Designing a minibinder against a Clp ATPase C-terminal domain

The target is a Clp ATPase C-terminal domain-containing protein from Pentapetalae.

Target sequence: MNRIDEYIVFQPLDLKAISKIVEFQMGRVKKMLEQKKMNLEYTKEALDLLAQLGFDPNNGARPVKRVIQEIVKKEISLKLLKGEFAEEDTILLDVDQTNNKLVIKKLEIDNAQVEEMVA

Starting binder sequence: SNNSSREANQIVDRLILVAIIIADILDFLKEYEESGGDSEELREYKKDLIEDLREIKVELSKIKRRYPGDPEVQAAADEALKVVDKGLQ

Backbone model:
């Protein structure tokens, strides 16, 4: 049995387990928005940051659901009420890599006038 | 399918969606409290949630003032306000 290898594997496995919970919870948010014809997309970096925020070393693994509700659901609700999103808009959860912060923004795509996105 | 009919439907759908999202947040808080979640983190979350709900209430009031003659917007906004007020109790 590898003492050091188990320590290293334990650390990545903890983040992987939390990441699966994040994917599941974000999938629920996505389905909720889709019922009202709004699209939600999220980058891998955003999911990874959510997983990191849901794993707070000072308090162990904070509930991932709480982090998503405070950072994602609340901000989406406010932006919806302020008119920042409309039907068939794509809401994008991304990371501002300069500040290492989650950001929620409108993906500027019009179905009738879409310029091809670079692959 | 044109701008004015689509706009009215979009506002009602936004209001319904916000009500659903806030209700889900309140259900989580209730479950966390019932499971014995009694920590400083829970207190801090409640404090932040109350501040957010007050801001949401202001935005709901603005929508009601913007569409005073639209009974579907008024009803959906009032339903969302009911959910928000439940969270502020």
């Amino acid at each position: 049995m590898n003492r050091i290898d188990e320590y290293i594997v334990f650390q990545p496995l903890d983040l992987k387990a939390i990441s699966k919970i994040v994917e599941f919870q974000m999938g629920r948010v996505k389905k909720m928005l889709e019922q009202k014809k709004m699209n939600l997309e999220y980058t891998k970096e955003a999911l990874d940051l959510l997983a990191q925020l849901g794993f707070d070393p000072n308090n162990g693994a904070r509930p991932v659901k709480r982090v998503i509700q405070e950072i994602v659901k609340k901000e989406i609700s406010l932006k919806l009420l302020k008119g920042e999103f409309a039907e068939e808009d794509t809401i994008l959860l991304d990371v501002d890599q300069t500040n290492n912060k989650l950001v929620i923004k409108k993906l500027e795509i019009d179905n009738a006038q879409v310029e091809e996105m670079v692959a | 399918s044109n701008n004015s009919s689509r706009e009215a439907n979009q506002i009602v759908d936004r209001l319904i969606l916000v009500a659903i999202i806030i209700a889900d947040i309140l259900d989580f808080l209730k479950e966390y409290e019932e499971s014995g979640g009694d920590s400083e983190e829970l207190r801090e979350y409640k404090k932040d949630l109350i501040e957010d709900l007050r801001e949401i209430k202001v935005e709901l009031s603005k929508i009601k003032r913007r569409y005073p003659g639209d009974p579907e917007v008024q009803a959906a906004a009032d339903e969302a306000l009911k959910v928000v007020d439940k969270g502020l109790q």

All structures and binding outcomes here are computational estimates, and none has been measured.

1. What does Q10H/D48Y do to the starting design, our first reference? The modelled interface deteriorates, and both changes are dropped. In the binder's first helix, H10 loses the light touch Q10 had on target A86 and E87. In the second, Y48 removes a negative charge near target E70 but only grazes that residue. Neither builds a firm contact, and their effects cannot be separated.

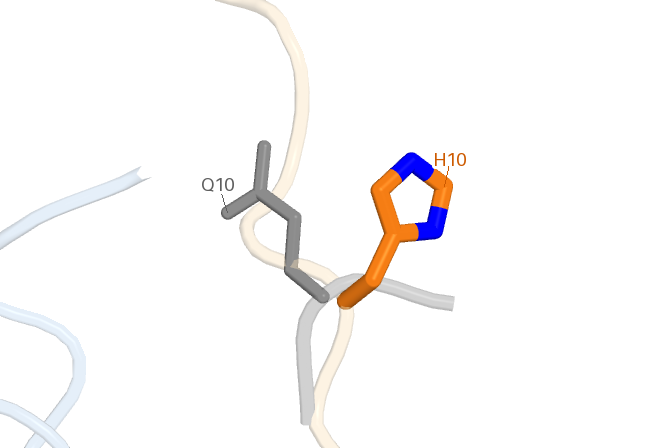
Q10H with the old binder laid onto the new pose, the old side chain gray and the new orange; target residues, blue in close-ups, are too distant to be drawn. Throughout, dashed lines are the polar contacts of just the one model drawn; only those that persist from model to model count as bonds in the text.

2. How does D13T fare in the first helix? It is predicted to strengthen binding greatly, and the variant becomes the reference. Binder D13 lay against target K36 and formed a salt bridge with it. The neutral threonine keeps only the packing, so that bridge appears dispensable, though the contacts do not explain the gain.

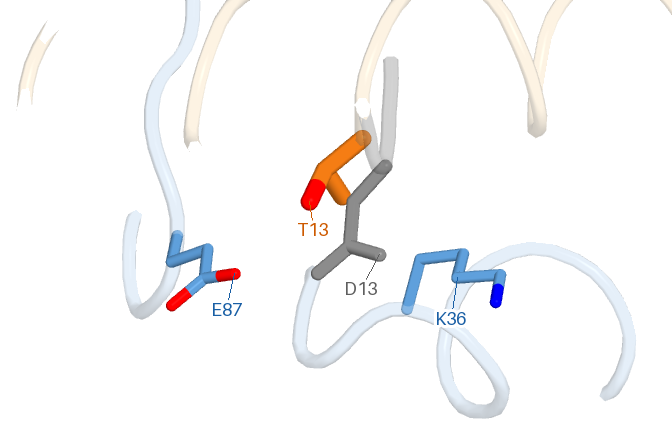
D13T, with target K36 and E87.

3. What follows from Y45D in the second helix? The variant scores below the reference. Binder Y45 rested on target R66 and E70 and hydrogen-bonded to Q69. Aspartate gains a salt bridge to R66, but loses the hydrogen bond and puts a negative charge near E70. The new ion pair probably cannot cover those costs, and tyrosine stays.

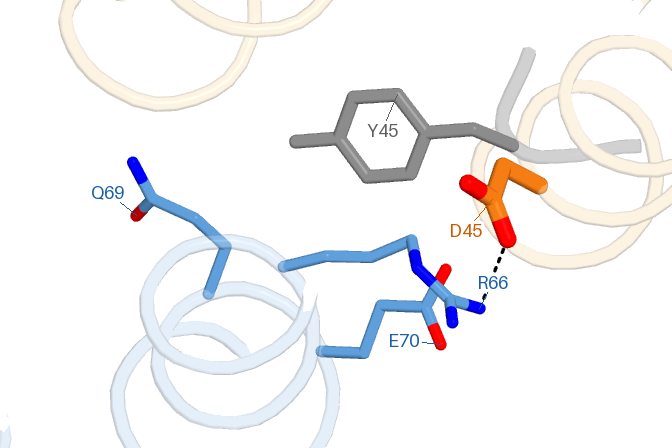
Y45D, with target R66, Q69 and E70.

4. What happens with G37F, in the loop between the first two helices? It is predicted to be severely damaging and is discarded. Binder G37 only brushed target R62, and the variant yields no reliable bound structure to inspect. Glycine allows backbone angles that phenylalanine resists, so the turn itself may suffer.

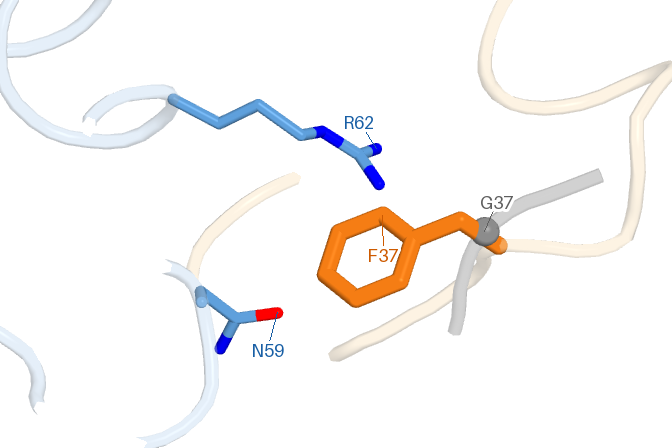
G37F laid onto the earlier design's pose, with target N59 and R62.

5. How does the second helix respond to E59V? Predicted binding weakens sharply, so glutamate remains. Binder E59 lay along target L81 and K82, whereas the variant cannot be placed on the target with confidence. Short, branched valine may lack the reach, the charge to complement lysine, or glutamate's preference for helices.

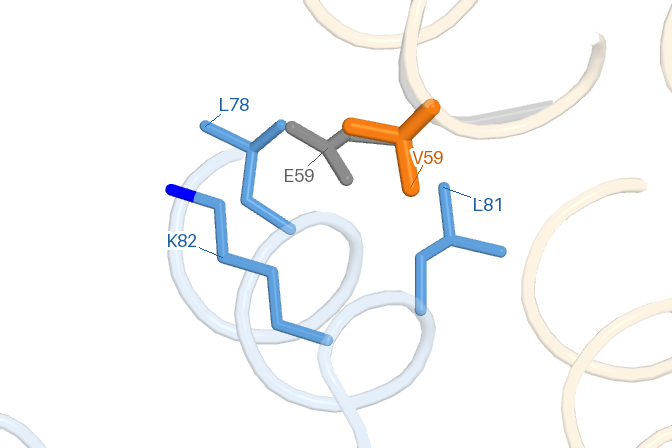
E59V, with target L78, L81 and K82.

6. What comes of V18N/S35Q, both in the first helix? The pair scores far below the reference and is set aside. Binder V18 nestled against target S77, L80 and L81, while binder S35 hydrogen-bonded to target R62. No dependable binding arrangement emerges for the variant. A polar amide beside two leucines is a plausible cause, but the change at 35 could also contribute.

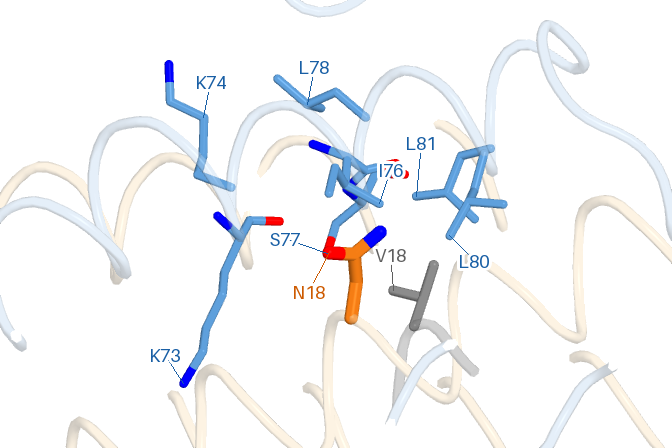
V18N laid onto the earlier design's pose, with target K73, K74, I76, S77, L78, L80 and L81.

7. And V18Q/I25Y, in the same helix? The modelled interface deteriorates badly, with no trustworthy placement, and the reference stands. Glutamine puts an amide where binder V18 met the target's leucines, and tyrosine adds bulk where binder I25 fitted against target Q69 and K73. This trial and the previous one suggest that position 18 needs a nonpolar side chain, although neither tests it alone.

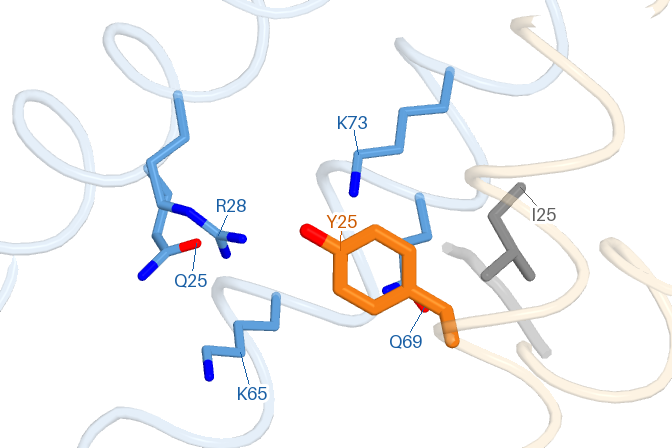
I25Y laid onto the earlier design's pose, with target Q25, R28, K65, Q69 and K73.

8. What is the effect of I56V in the second helix? It is predicted to diminish binding and is not kept. Binder I56 packed against target L78, and valine touches both L78 and L81. The contacts alone do not account for the decline, but one less carbon may mean a looser fit against this hydrophobic patch.

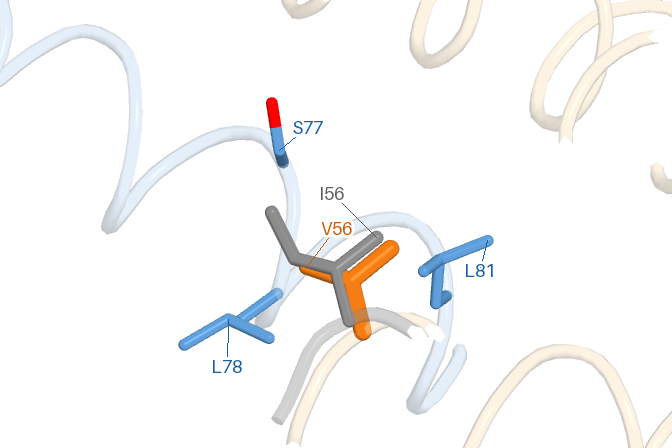
I56V, with target S77, L78 and L81.

9. Where does I16E, in the first helix, lead? The modelled interface improves greatly, giving a new reference. Binder I16 hardly reached target K36, whereas glutamate lies against it and forms a salt bridge, the likely source of the gain. Elsewhere, binder Y45 shifts its packing from target E70 to Q69, and binder I21 and F28 lose touch with target M32 and Q69, respectively.

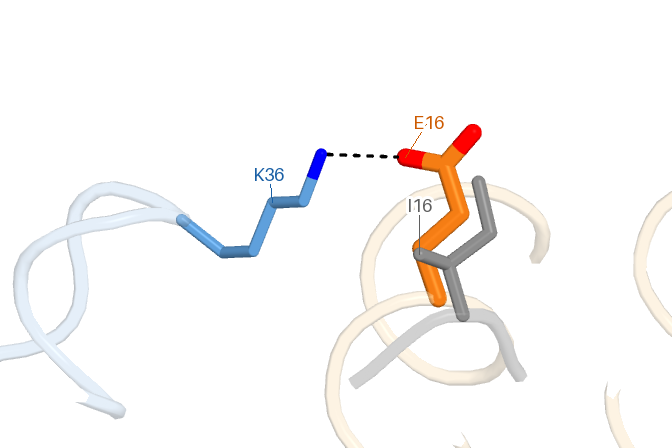
I16E, with target K36.

10. What about E41Y, early in the second helix? It is predicted to weaken binding markedly, and glutamate is retained. Binder E41 made only glancing contact with target R62 and R66, while tyrosine packs against R66. A negative charge near two arginines may be worth more than that packing, even without a steady salt bridge.

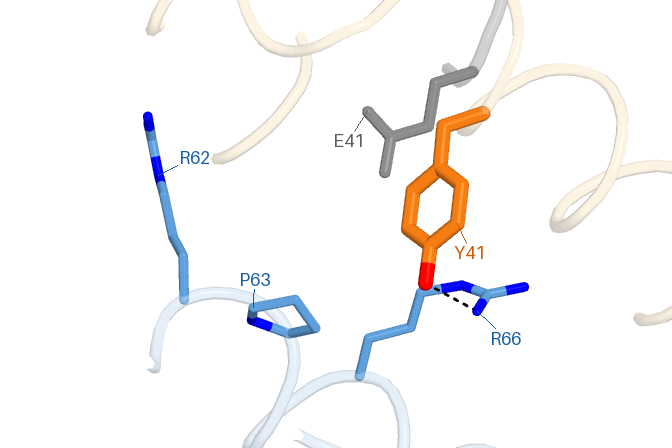
E41Y, with target R62, P63 and R66.

11. What does T13W do in the first helix? It is predicted to be tolerated, with no clear gain, so threonine stays. Binder T13 rested on target K36. Tryptophan hydrogen-bonds to that residue's backbone and spreads over target M38, L80, A86 and E87. Farther along, binder I21, F28 and Y32 gain contacts, but binder D24 loses its salt bridge to target R28, and binder I25 and Y45 lose their contacts with target Q69. Gains and losses may cancel.

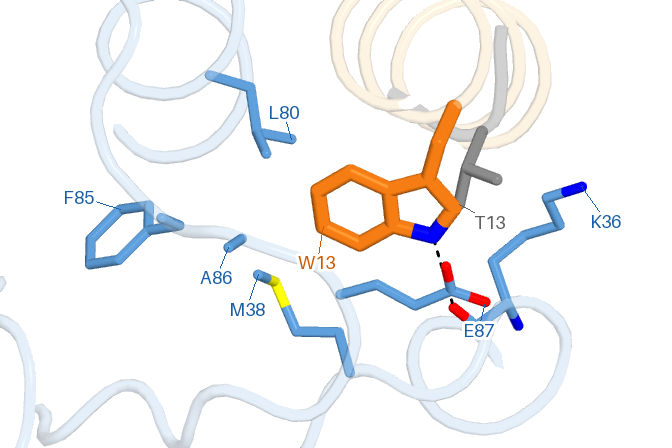
T13W, with target K36, M38, L80, F85, A86 and E87.

12. How does the first-helix pair I20Y/F28Y compare? It scores below the reference and goes no further. Binder Y20 keeps isoleucine's contact with target M32 and adds packing and a hydrogen bond to Q35. However, binder F28 spanned target R62, K65 and R66, and Y28 holds only K65. Binder Y32 also leaves target R62, while binder I21 picks up target M32. The losses around position 28 could explain the result, but neither change is tested separately.

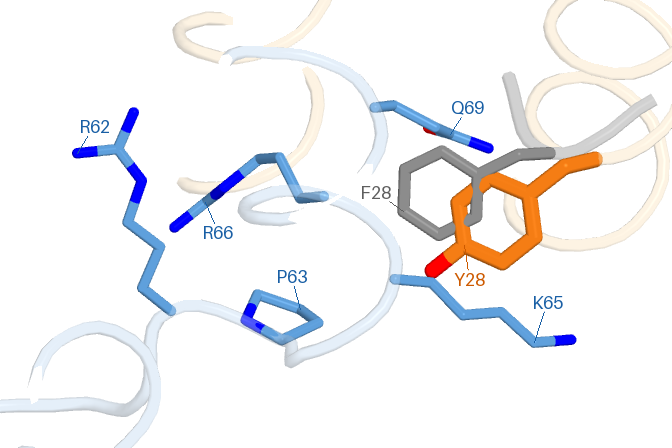
F28Y, with target R62, P63, K65, R66 and Q69.

13. What results from R14N/D52F, in the first and second helices? The pair is predicted to boost binding and joins the reference. Binder N14 keeps arginine's packing on target L80 and hydrogen bond to the F85 backbone, and adds a bond to the L80 backbone. Binder F52 gives up aspartate's salt bridge to target K74 but covers K74, S77 and L78. Binder Q10 also engages target A86 and the E87 backbone, and binder I56 reaches target S77. Backbone bonding, broader nonpolar cover or both may be responsible.

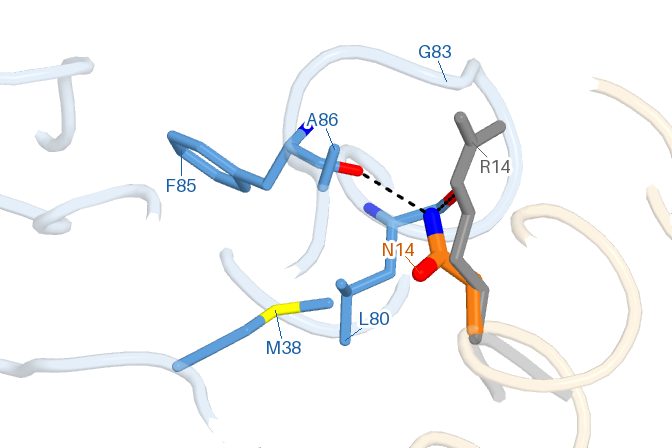
R14N, with target M38, L80, G83, F85 and A86.

14. What does I20M bring to the first helix? The modelled interface is about as good as before, and isoleucine stays. Binder M20 keeps the contact with target M32 and extends to Q35, while binder L17 also meets target M32. The site seems to accept either nonpolar side chain without rewarding extra reach.

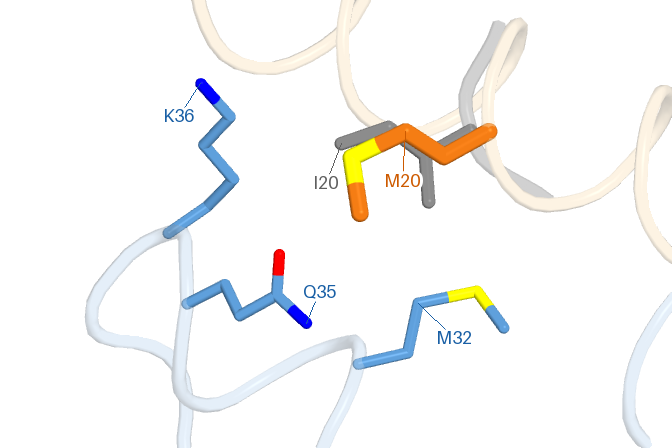
I20M, with target M32, Q35 and K36.

15. How does E55D play out in the second helix? Predicted binding is essentially unchanged, and the reference is kept. Binder E55 leaned on target L78, which the shorter aspartate scarcely reaches, while binder E16 gains packing on target K36. The contact from position 55 probably contributes little.

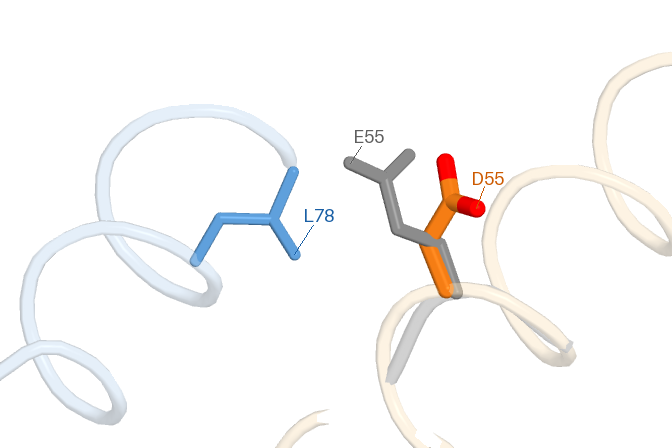
E55D, with target L78.

16. What happens with I63V, farther along that helix? It scores level with the reference and is not carried forward. Binder I63 sat against target L81, which valine only skims. Binder F52 loses target S77, and binder E16 gains packing on target K36. The same shortening was predicted to be damaging at position 56, suggesting that 63 lies at a more forgiving edge.

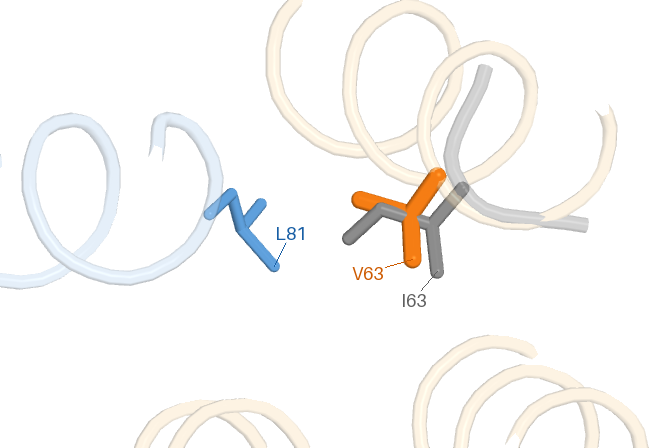
I63V, with target L81.

The best design is the reference from trial 13, carrying D13T/R14N/I16E/D52F. It scores far above the start, and its interface is predicted with confidence.

Final binder sequence: SNNSSREANQIVTNLELVAIIIADILDFLKEYEESGGDSEELREYKKDLIEFLREIKVELSKIKRRYPGDPEVQAAADEALKVVDKGLQ

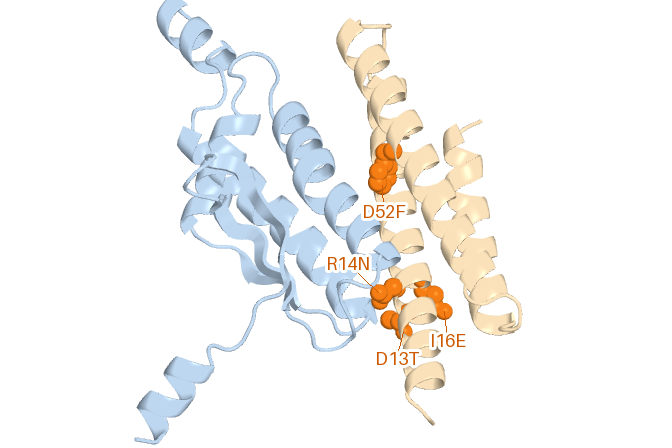
The final complex, with the target pale blue, the binder pale orange and the side chains that differ from the start as orange spheres.

The predictions favor nonpolar cover over the target's S77, L78, L80 and L81, supplied by binder L17, V18, F52, I56 and L60, with E59 lying along target L81 and K82. They favor glutamate at binder 16 to pair with target K36, and threonine or tryptophan over aspartate at 13. Binder N14 bonds to the target backbone at L80 and F85, though its predicted benefit is known only together with F52.

Around target R62, K65, R66 and Q69, the models favor keeping binder F28, E41 and Y45, with glycine in the loop at 37. Binder positions 20, 55 and 63 accept conservative changes. The predictions argue against valine at binder 56 or 59, aspartate at 45, aromatic rings at 37 or 41 and, less certainly, polar amides at 18 or tyrosine at 28.